# Mutating a nanobody against a MerR family regulator

The starting design was a 120-residue nanobody (VHH) directed at a MerR family transcriptional regulator from Bacteroidota, possibly a single domain of that protein.

Target sequence: MSTTYIKITDFCGSHGIETTYVERLQDYGLISLHDREFIQHEELPRVEKIIRLNREMDINFEGIDVILNLLERIEKLDTDVQKLRNRLNLYE

Starting nanobody: QVQLQESGGGLVQAGGSLRLSCAASGSITIPYYMGWYRQAPGKQRELVAHSNIGGITIYADSVKGRFTISRDNAKNTVYLQMNSLKPEDTAVYYCNALQEVRVSLTDSYWGQGTQVTVSS

This is the structural model for those sequences.
């Protein structure tokens, strides 16, 4: 897949935040940056969710990490349930 | 399936204006982001402008103040008004839609591109 990137400077300028804030998100492990300069464009909804949780809802980075991990677990379980239902349909 | 249909590209003199539009159709909910990227020959595809469902926009520095993105969520359509065009704006412009399918899964859809050529 061809990867498309957005410069963090463009992202930060549009959101009214400092680039050092985005770098802190990466340093904490909440997001991944390419060359510390770029966000993969598919990551935009995730990055905006993190900013909303931190800046608008006052949840610290540790709490956000827990929230995101729990949401990923829910997605995994939902997928596993669907796989099991599909297997059961084969025996019915 | 989601289909993106672009229109509005063409040839224009430097200093001129063009308006691009892109409509999303098919089995789609309202996309979280719609926007525009461009690719000039020999260069990587780069952001031009993205707009989220709430109206927050991301612009590349190279187009700030000259280009304006807008969305009509009722029509799943995004527009790019391009003013004060420069030869450096010459590229194929691609419409992009990002749809958050699940918590950590985002589908990305691309149009086929529309050529914008700015002559001096």

All structures and outcomes here came from computation, and no affinity was measured. Residues are numbered sequentially along each chain, not by an antibody scheme.

The nanobody sat on a mostly helical surface. Its CDR1 lay against the target's Leu44, Pro45 and Glu48, and CDR2 covered the helix bearing Asp10, Phe11, Ser14 and His15. CDR3 stretched from the target's His41 and Glu42, past Lys49, to Leu71 and Glu75. The framework took part too, with Tyr37, Leu47 and Trp110 covering a target patch formed by Thr4, Ile6 and His41.

Each variant was built on and compared with the template, meaning the best design so far.

## 1. Tyr33Arg

Tyr33, in the binder's CDR1, packed against the target's Leu44, Pro45 and Glu48 and hydrogen-bonded to Glu48. Arginine here was predicted to weaken binding, and the mutation was dropped. The variant could not be placed reliably on the target. Although arginine can pair with glutamate, it probably made a poor substitute for a flat ring against leucine and proline.

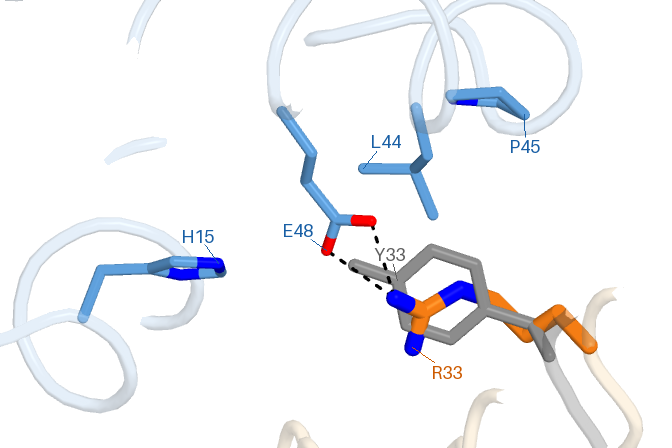
Tyr33Arg beside the target's Leu44, Pro45 and Glu48, with the old side chain gray, the new one orange and target residues blue. The close-ups each come from a single predicted structure, whose polar contacts are dashed; the text follows the consensus of the predictions, so the two can differ.

## 2. Tyr59Asn

The binder's Tyr59, in CDR2, made a backbone hydrogen bond to the target's Ser14. Changing it to asparagine was computed to be about neutral, so tyrosine stayed. Asn59 only grazed the target's Asp10 and Ser14, and binder Asp61 lost its backbone bond to Asp10. This edge of the interface apparently had some slack.

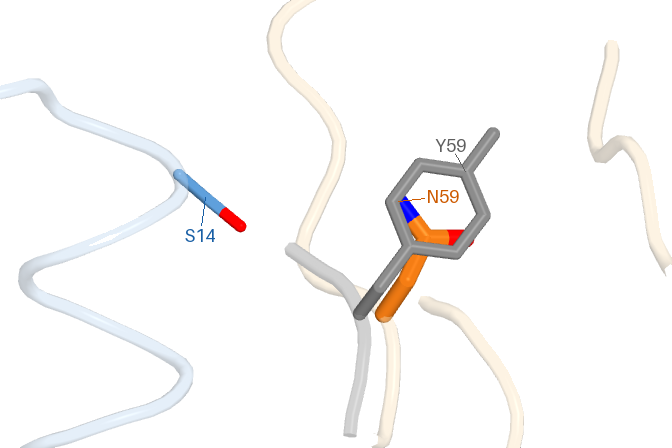
Tyr59Asn next to the target's Ser14.

## 3. Tyr33Arg and Ile56Gln

This variant replaced the binder's Tyr33, which lay on the target's Leu44, Pro45 and Glu48, together with CDR2's Ile56, which rested on target His15. The pair was predicted to bind far worse and was discarded. No dependable pose emerged. The drop exceeded that for Tyr33Arg alone, suggesting an added cost from putting a polar amide against His15, though Ile56Gln was never tried by itself.

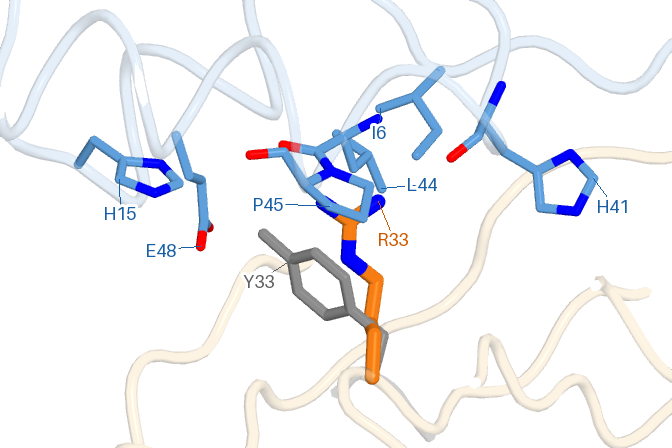
Tyr33Arg near the target's Leu44, Pro45 and Glu48, with the variant laid onto the template's pose.

## 4. Tyr33Phe

Phenylalanine keeps the ring that binder Tyr33 set against the target's Leu44, Pro45 and Glu48, but lacks the hydroxyl that could bond to Glu48. The variant was predicted to bind more tightly and became the template. Phe33 packed on the same residues without the hydrogen bond. The ring was probably what mattered, since a partly buried hydroxyl does not always repay the cost of shedding its water.

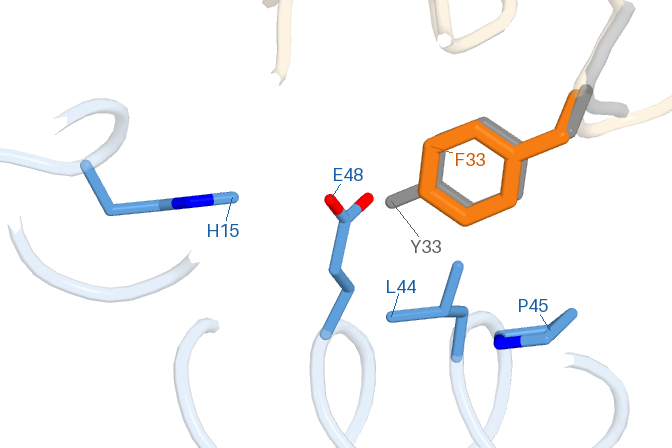
Tyr33Phe with the target's Leu44, Pro45 and Glu48.

## 5. Ile28Ser

Ile28, in the binder's CDR1, had no consistent contact with the target. Serine was predicted to be harmless but no help, and the template was unchanged. Ser28 also stayed clear of the target, which likely explains why so large a change in chemistry mattered so little.

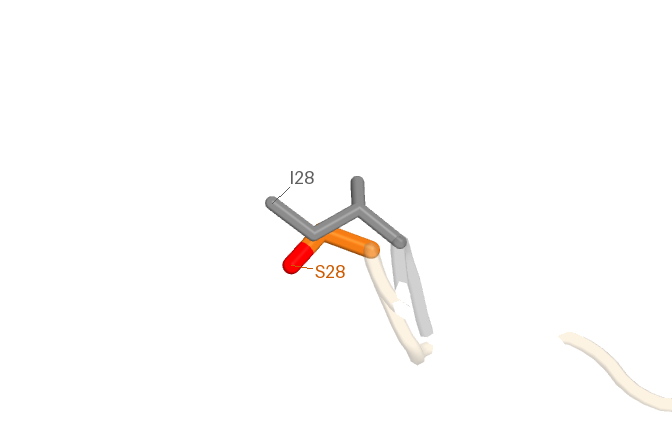
Ile28Ser, with no target residue close enough to be drawn.

## 6. Ile58Met

The binder's Ile58, in CDR2, nestled among the target's Asp10, Phe11, Ser14, His15 and Leu44. With methionine, the design was predicted to bind worse, so isoleucine remained. Met58 packed only on Phe11 and Ser14. Binder Asn96 gained a hydrogen bond to target His41, while Asp61 lost its backbone bond to target Asp10. A long, flexible chain seems to have filled this site less well than a compact, branched one.

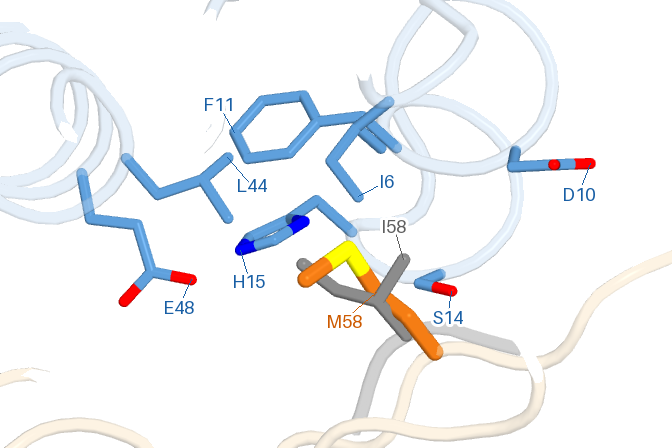
Ile58Met among the target's Asp10, Phe11, Ser14, His15 and Leu44.

## 7. Ile58Leu

Leucine, an isomer of isoleucine, was next placed at binder position 58, where isoleucine touched the target's Asp10, Phe11, Ser14, His15 and Leu44. This was computed to be strongly unfavorable and was not kept. The model found no convincing pose. Leucine branches one carbon farther from the backbone, so the result suggests that shape mattered here beyond hydrophobicity.

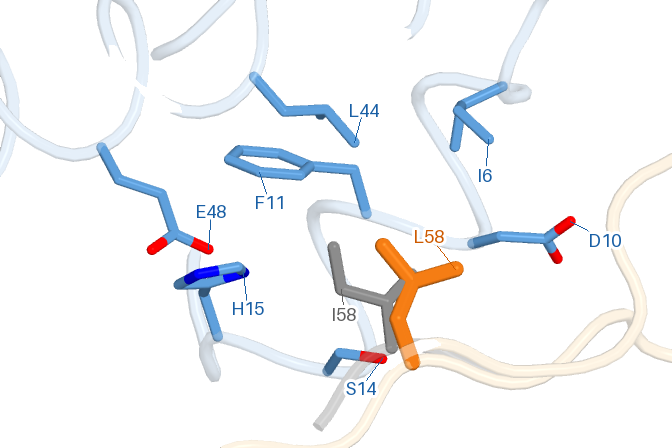
Ile58Leu at the site formed by the target's Asp10, Phe11, Ser14, His15 and Leu44.

## 8. Ile28Ser and Arg102Gly

The binder's Ile28 lay away from the target, while Arg102, in CDR3, packed against target Glu75. Mutating both was predicted to strengthen binding, and both mutations entered the template.

Ser28 still made no regular contact, and Gly102 merely brushed Glu75. Binder Asp61 also no longer held its charge close to the like charge of target Asp10. Because Ile28Ser alone had been neutral on the same template, the gain probably came from Arg102Gly. Glycine permits backbone angles that other residues resist, and may have let CDR3 settle more comfortably.

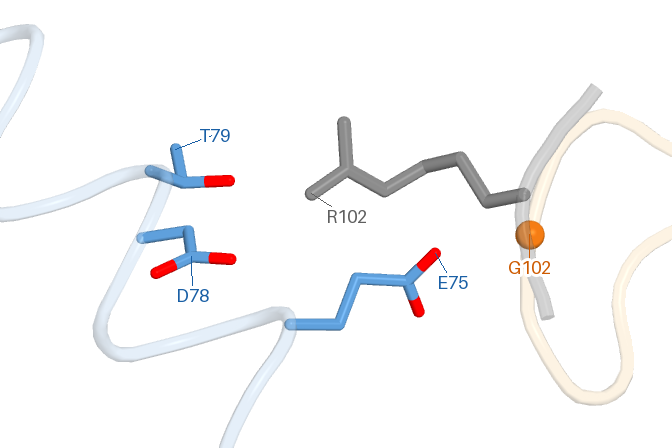
Arg102Gly near the target's Glu75, Asp78 and Thr79.

## 9. Phe33Tyr and Asp107Val

Here the binder's Phe33, which covered the target's Leu44, Pro45 and Glu48, returned to tyrosine, and CDR3's Asp107, which had no lasting target contact, became valine. Predicted binding was essentially unchanged, and neither mutation was adopted.

Tyr33 packed only on Pro45, and Val107 stayed off the target. Binder His50 gained packing on Leu44, but binder Tyr32 lost its packing on Pro45 and its hydrogen bonds to the target's Glu48 and Arg52. These contacts do not explain the even result, and the mutations' effects cannot be separated.

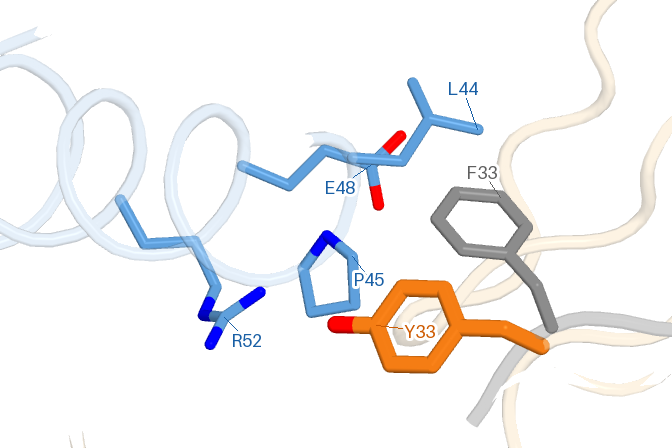
Phe33Tyr with the target's Leu44, Pro45, Glu48 and Arg52.

## 10. Ile58Gln

Glutamine introduced a polar amide where binder Ile58 met the target's Asp10, Phe11, Ser14, His15 and Leu44. The variant was predicted to bind much more weakly and was set aside. Gln58 retained only Asp10 and Ser14, and the backbone bonds from binder Tyr59 and Asp61 to that helix disappeared. Asp61's charge also came close to Asp10 again. Losing the nonpolar fit against Phe11 and Leu44 probably unsettled the surrounding segment.

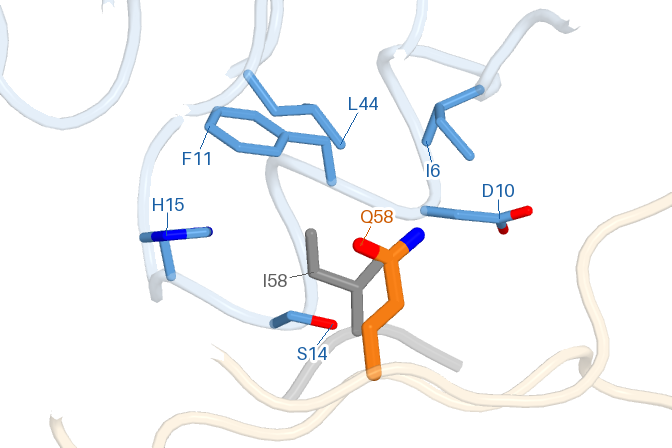
Ile58Gln facing the target's Asp10, Phe11, Ser14, His15 and Leu44.

## 11. Val103His

In the template, CDR3's Val103 packed on the target's Leu71, Glu72 and Glu75, and its backbone hydrogen-bonded to Lys49 and Glu75. Histidine was predicted to be harmful, so valine was retained.

His103 kept the backbone bonds but shifted to pack on target Ile74 and hydrogen-bond to Asp78. Binder Ser104 and Leu105 gained contacts with Glu75, yet Ser104 lost its bonds to target Arg46 and Glu72, and binder Glu100 lost its salt bridge to Lys49. The larger, more polar ring apparently did not fit valine's seat and pulled the loop out of position.

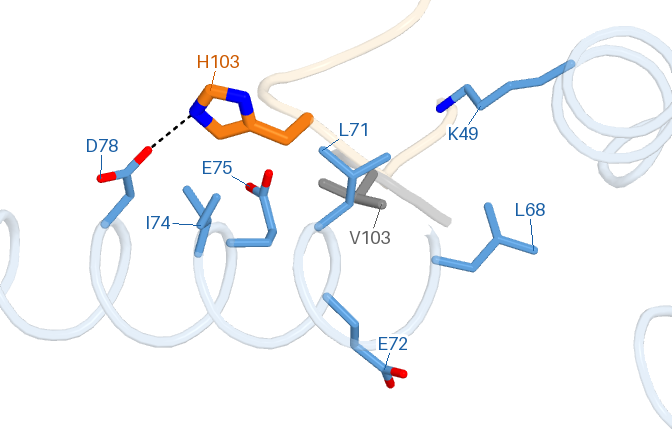
Val103His near the target's Lys49, Leu71, Glu72, Ile74, Glu75 and Asp78.

## 12. Leu98Pro

Leu98, early in the binder's CDR3, lay against the target's His41, Leu44 and Pro45. Proline was predicted to weaken binding sharply and was not carried forward. No trustworthy pose was obtained. Proline has less reach, lacks a backbone NH and restricts the chain, so it may have both removed packing and distorted the base of the loop.

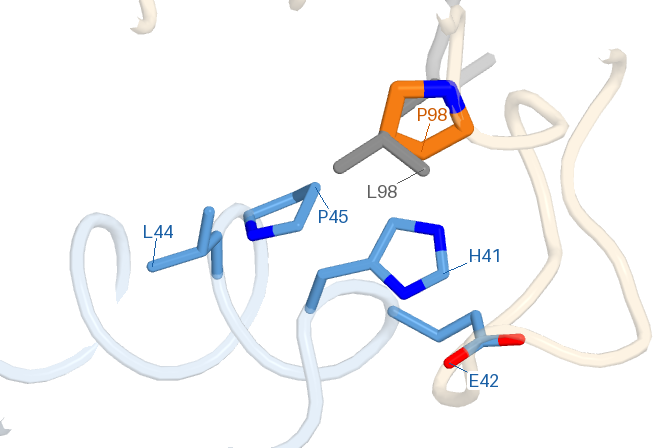
Leu98Pro by the target's His41, Glu42, Leu44 and Pro45, with the variant laid onto the template's pose.

## 13. Ile58Tyr

Tyrosine put an aromatic ring in place of binder Ile58, amid the target's Asp10, Phe11, Ser14, His15 and Leu44. The design was predicted to bind far worse, leaving the template as it was. Its placement on the target was uncertain. The ring was plausibly too bulky for a site where methionine, leucine and glutamine had also fallen short of isoleucine.

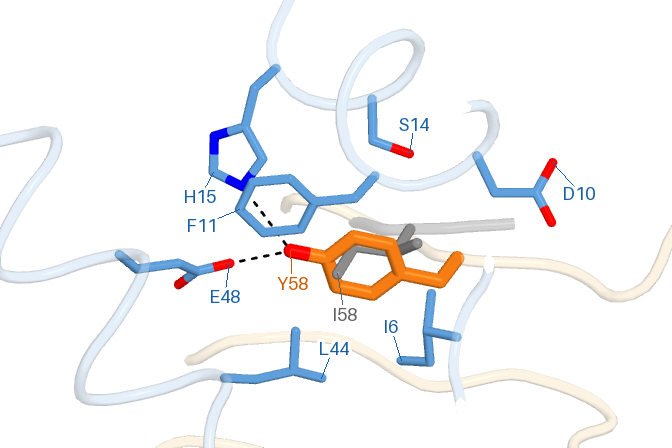
Ile58Tyr with the target's Asp10, Phe11, Ser14, His15 and Leu44.

## 14. Val103Asn

Asparagine is close in size to binder Val103, which rested on the target's Leu71, Glu72 and Glu75, but is polar. The mutation was computed to be highly unfavorable and was dropped. Asn103 preserved the backbone bonds to target Lys49 and Glu75 but packed only on Leu71. Binder Ser104 again lost its bonds to Arg46 and Glu72, and Thr106 came off target Pro45. Together with the histidine result, this suggests that backbone bonds could not make up for losing a small nonpolar side chain.

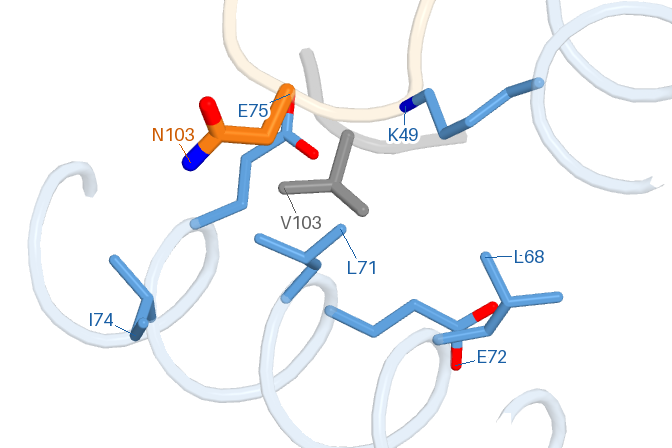
Val103Asn beside the target's Lys49, Leu71, Glu72 and Glu75.

## 15. Asn96His

Asn96, at the start of the binder's CDR3, hydrogen-bonded to the target's His41. With histidine, the nanobody was predicted to bind much worse, and asparagine stayed. The complex could not be modelled with confidence. A bulkier ring may have crowded His41, which the binder's Tyr37, Leu98 and Trp110 already surrounded.

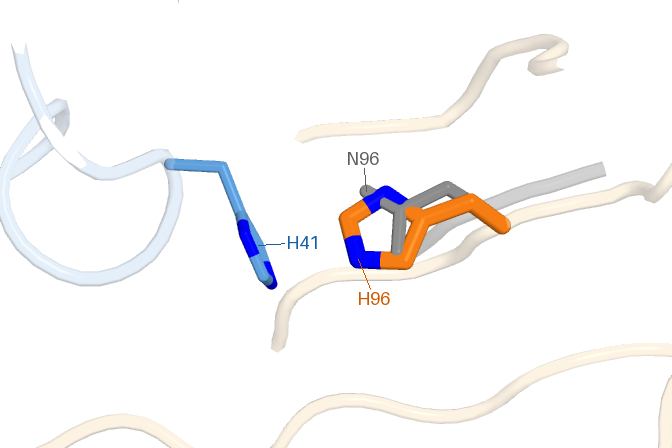
Asn96His next to the target's His41.

## 16. Asn52Leu

The binder's Asn52, in CDR2, made a hydrogen bond to the target's Glu48. Leucine was predicted to bind about equally well and was not adopted. Leu52 packed against Glu48 instead, while binder Tyr32 lost its contacts with the target's Pro45, Glu48 and Arg52. The new packing may have offset these losses, or the polar bonds around Glu48 may have contributed little.

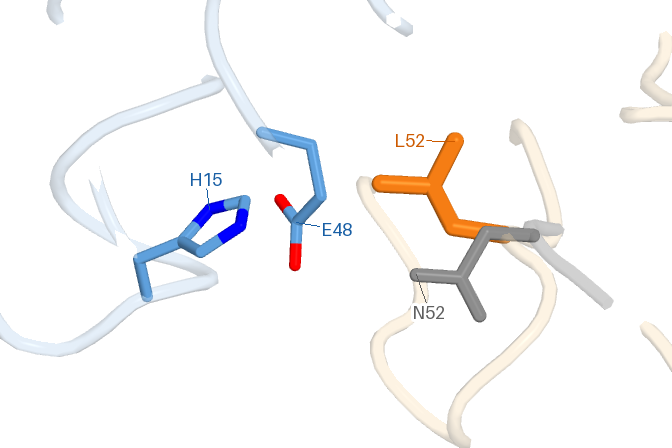
Asn52Leu with the target's His15 and Glu48.

## 17. His50Val

His50, in the binder's CDR2, made only glancing contact with the target's Leu44. Valine was predicted to be helpful, and this variant became the template. Val50 likewise scarcely reached Leu44. Binder Leu98 gained packing on target Glu42, while Ile58 lost Leu44 and Thr106 lost Pro45. The contacts offer no clear explanation, although a smaller nonpolar residue might sit more easily beside a leucine.

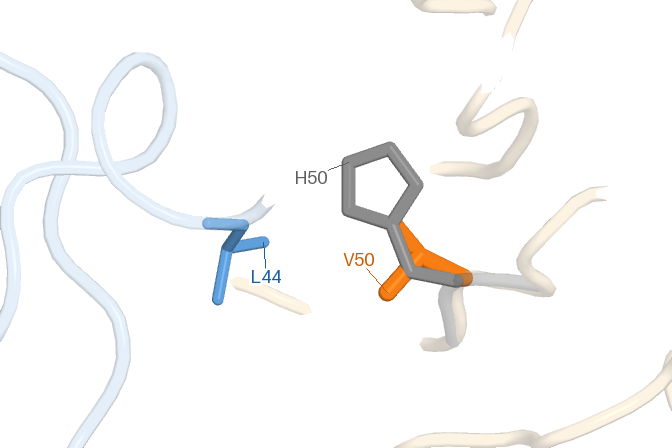
His50Val near the target's Leu44.

## What this target wants from a binder

The best design carried Ile28Ser, Tyr33Phe, His50Val and Arg102Gly. It was predicted to bind far better than the starting nanobody, with moderate confidence in the modelled interface.

Final nanobody: QVQLQESGGGLVQAGGSLRLSCAASGSSTIPYFMGWYRQAPGKQRELVAVSNIGGITIYADSVKGRFTISRDNAKNTVYLQMNSLKPEDTAVYYCNALQEVGVSLTDSYWGQGTQVTVSS

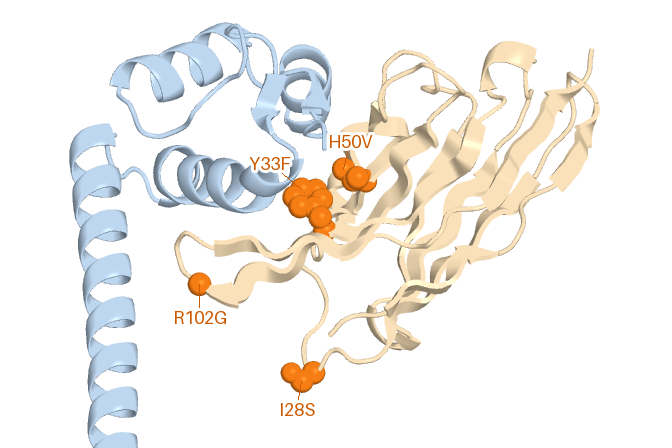
The final complex, with the target pale blue, the binder pale orange and side chains that differ from the start as orange spheres.

The predictions favored closely fitting nonpolar side chains at the binder's main contact points. Position 33 suited an aromatic ring, preferably phenylalanine, over the target's Leu44, Pro45 and Glu48. Position 58 needed isoleucine against Phe11, Ser14 and His15, with every replacement tried predicted to bind worse. Leu98 covered the target from His41 to Pro45, and Val103 provided a small nonpolar contact at Leu71, Glu72 and Glu75.

Around these, the predictions favored a small polar Asn96 beside target His41, valine at binder position 50 and glycine at 102. Binder positions 28, 52 and 59 tolerated the substitutions tried. The framework contacts and Glu100's salt bridge to target Lys49 were present in the final model, but were never tested directly.

The changes to avoid, by these predictions, were arginine at 33, polar residues at 103, histidine at 96, proline at 98 and even a conservative swap at 58. Preserving the shape of a nonpolar contact generally served better than adding a group that could form a hydrogen bond.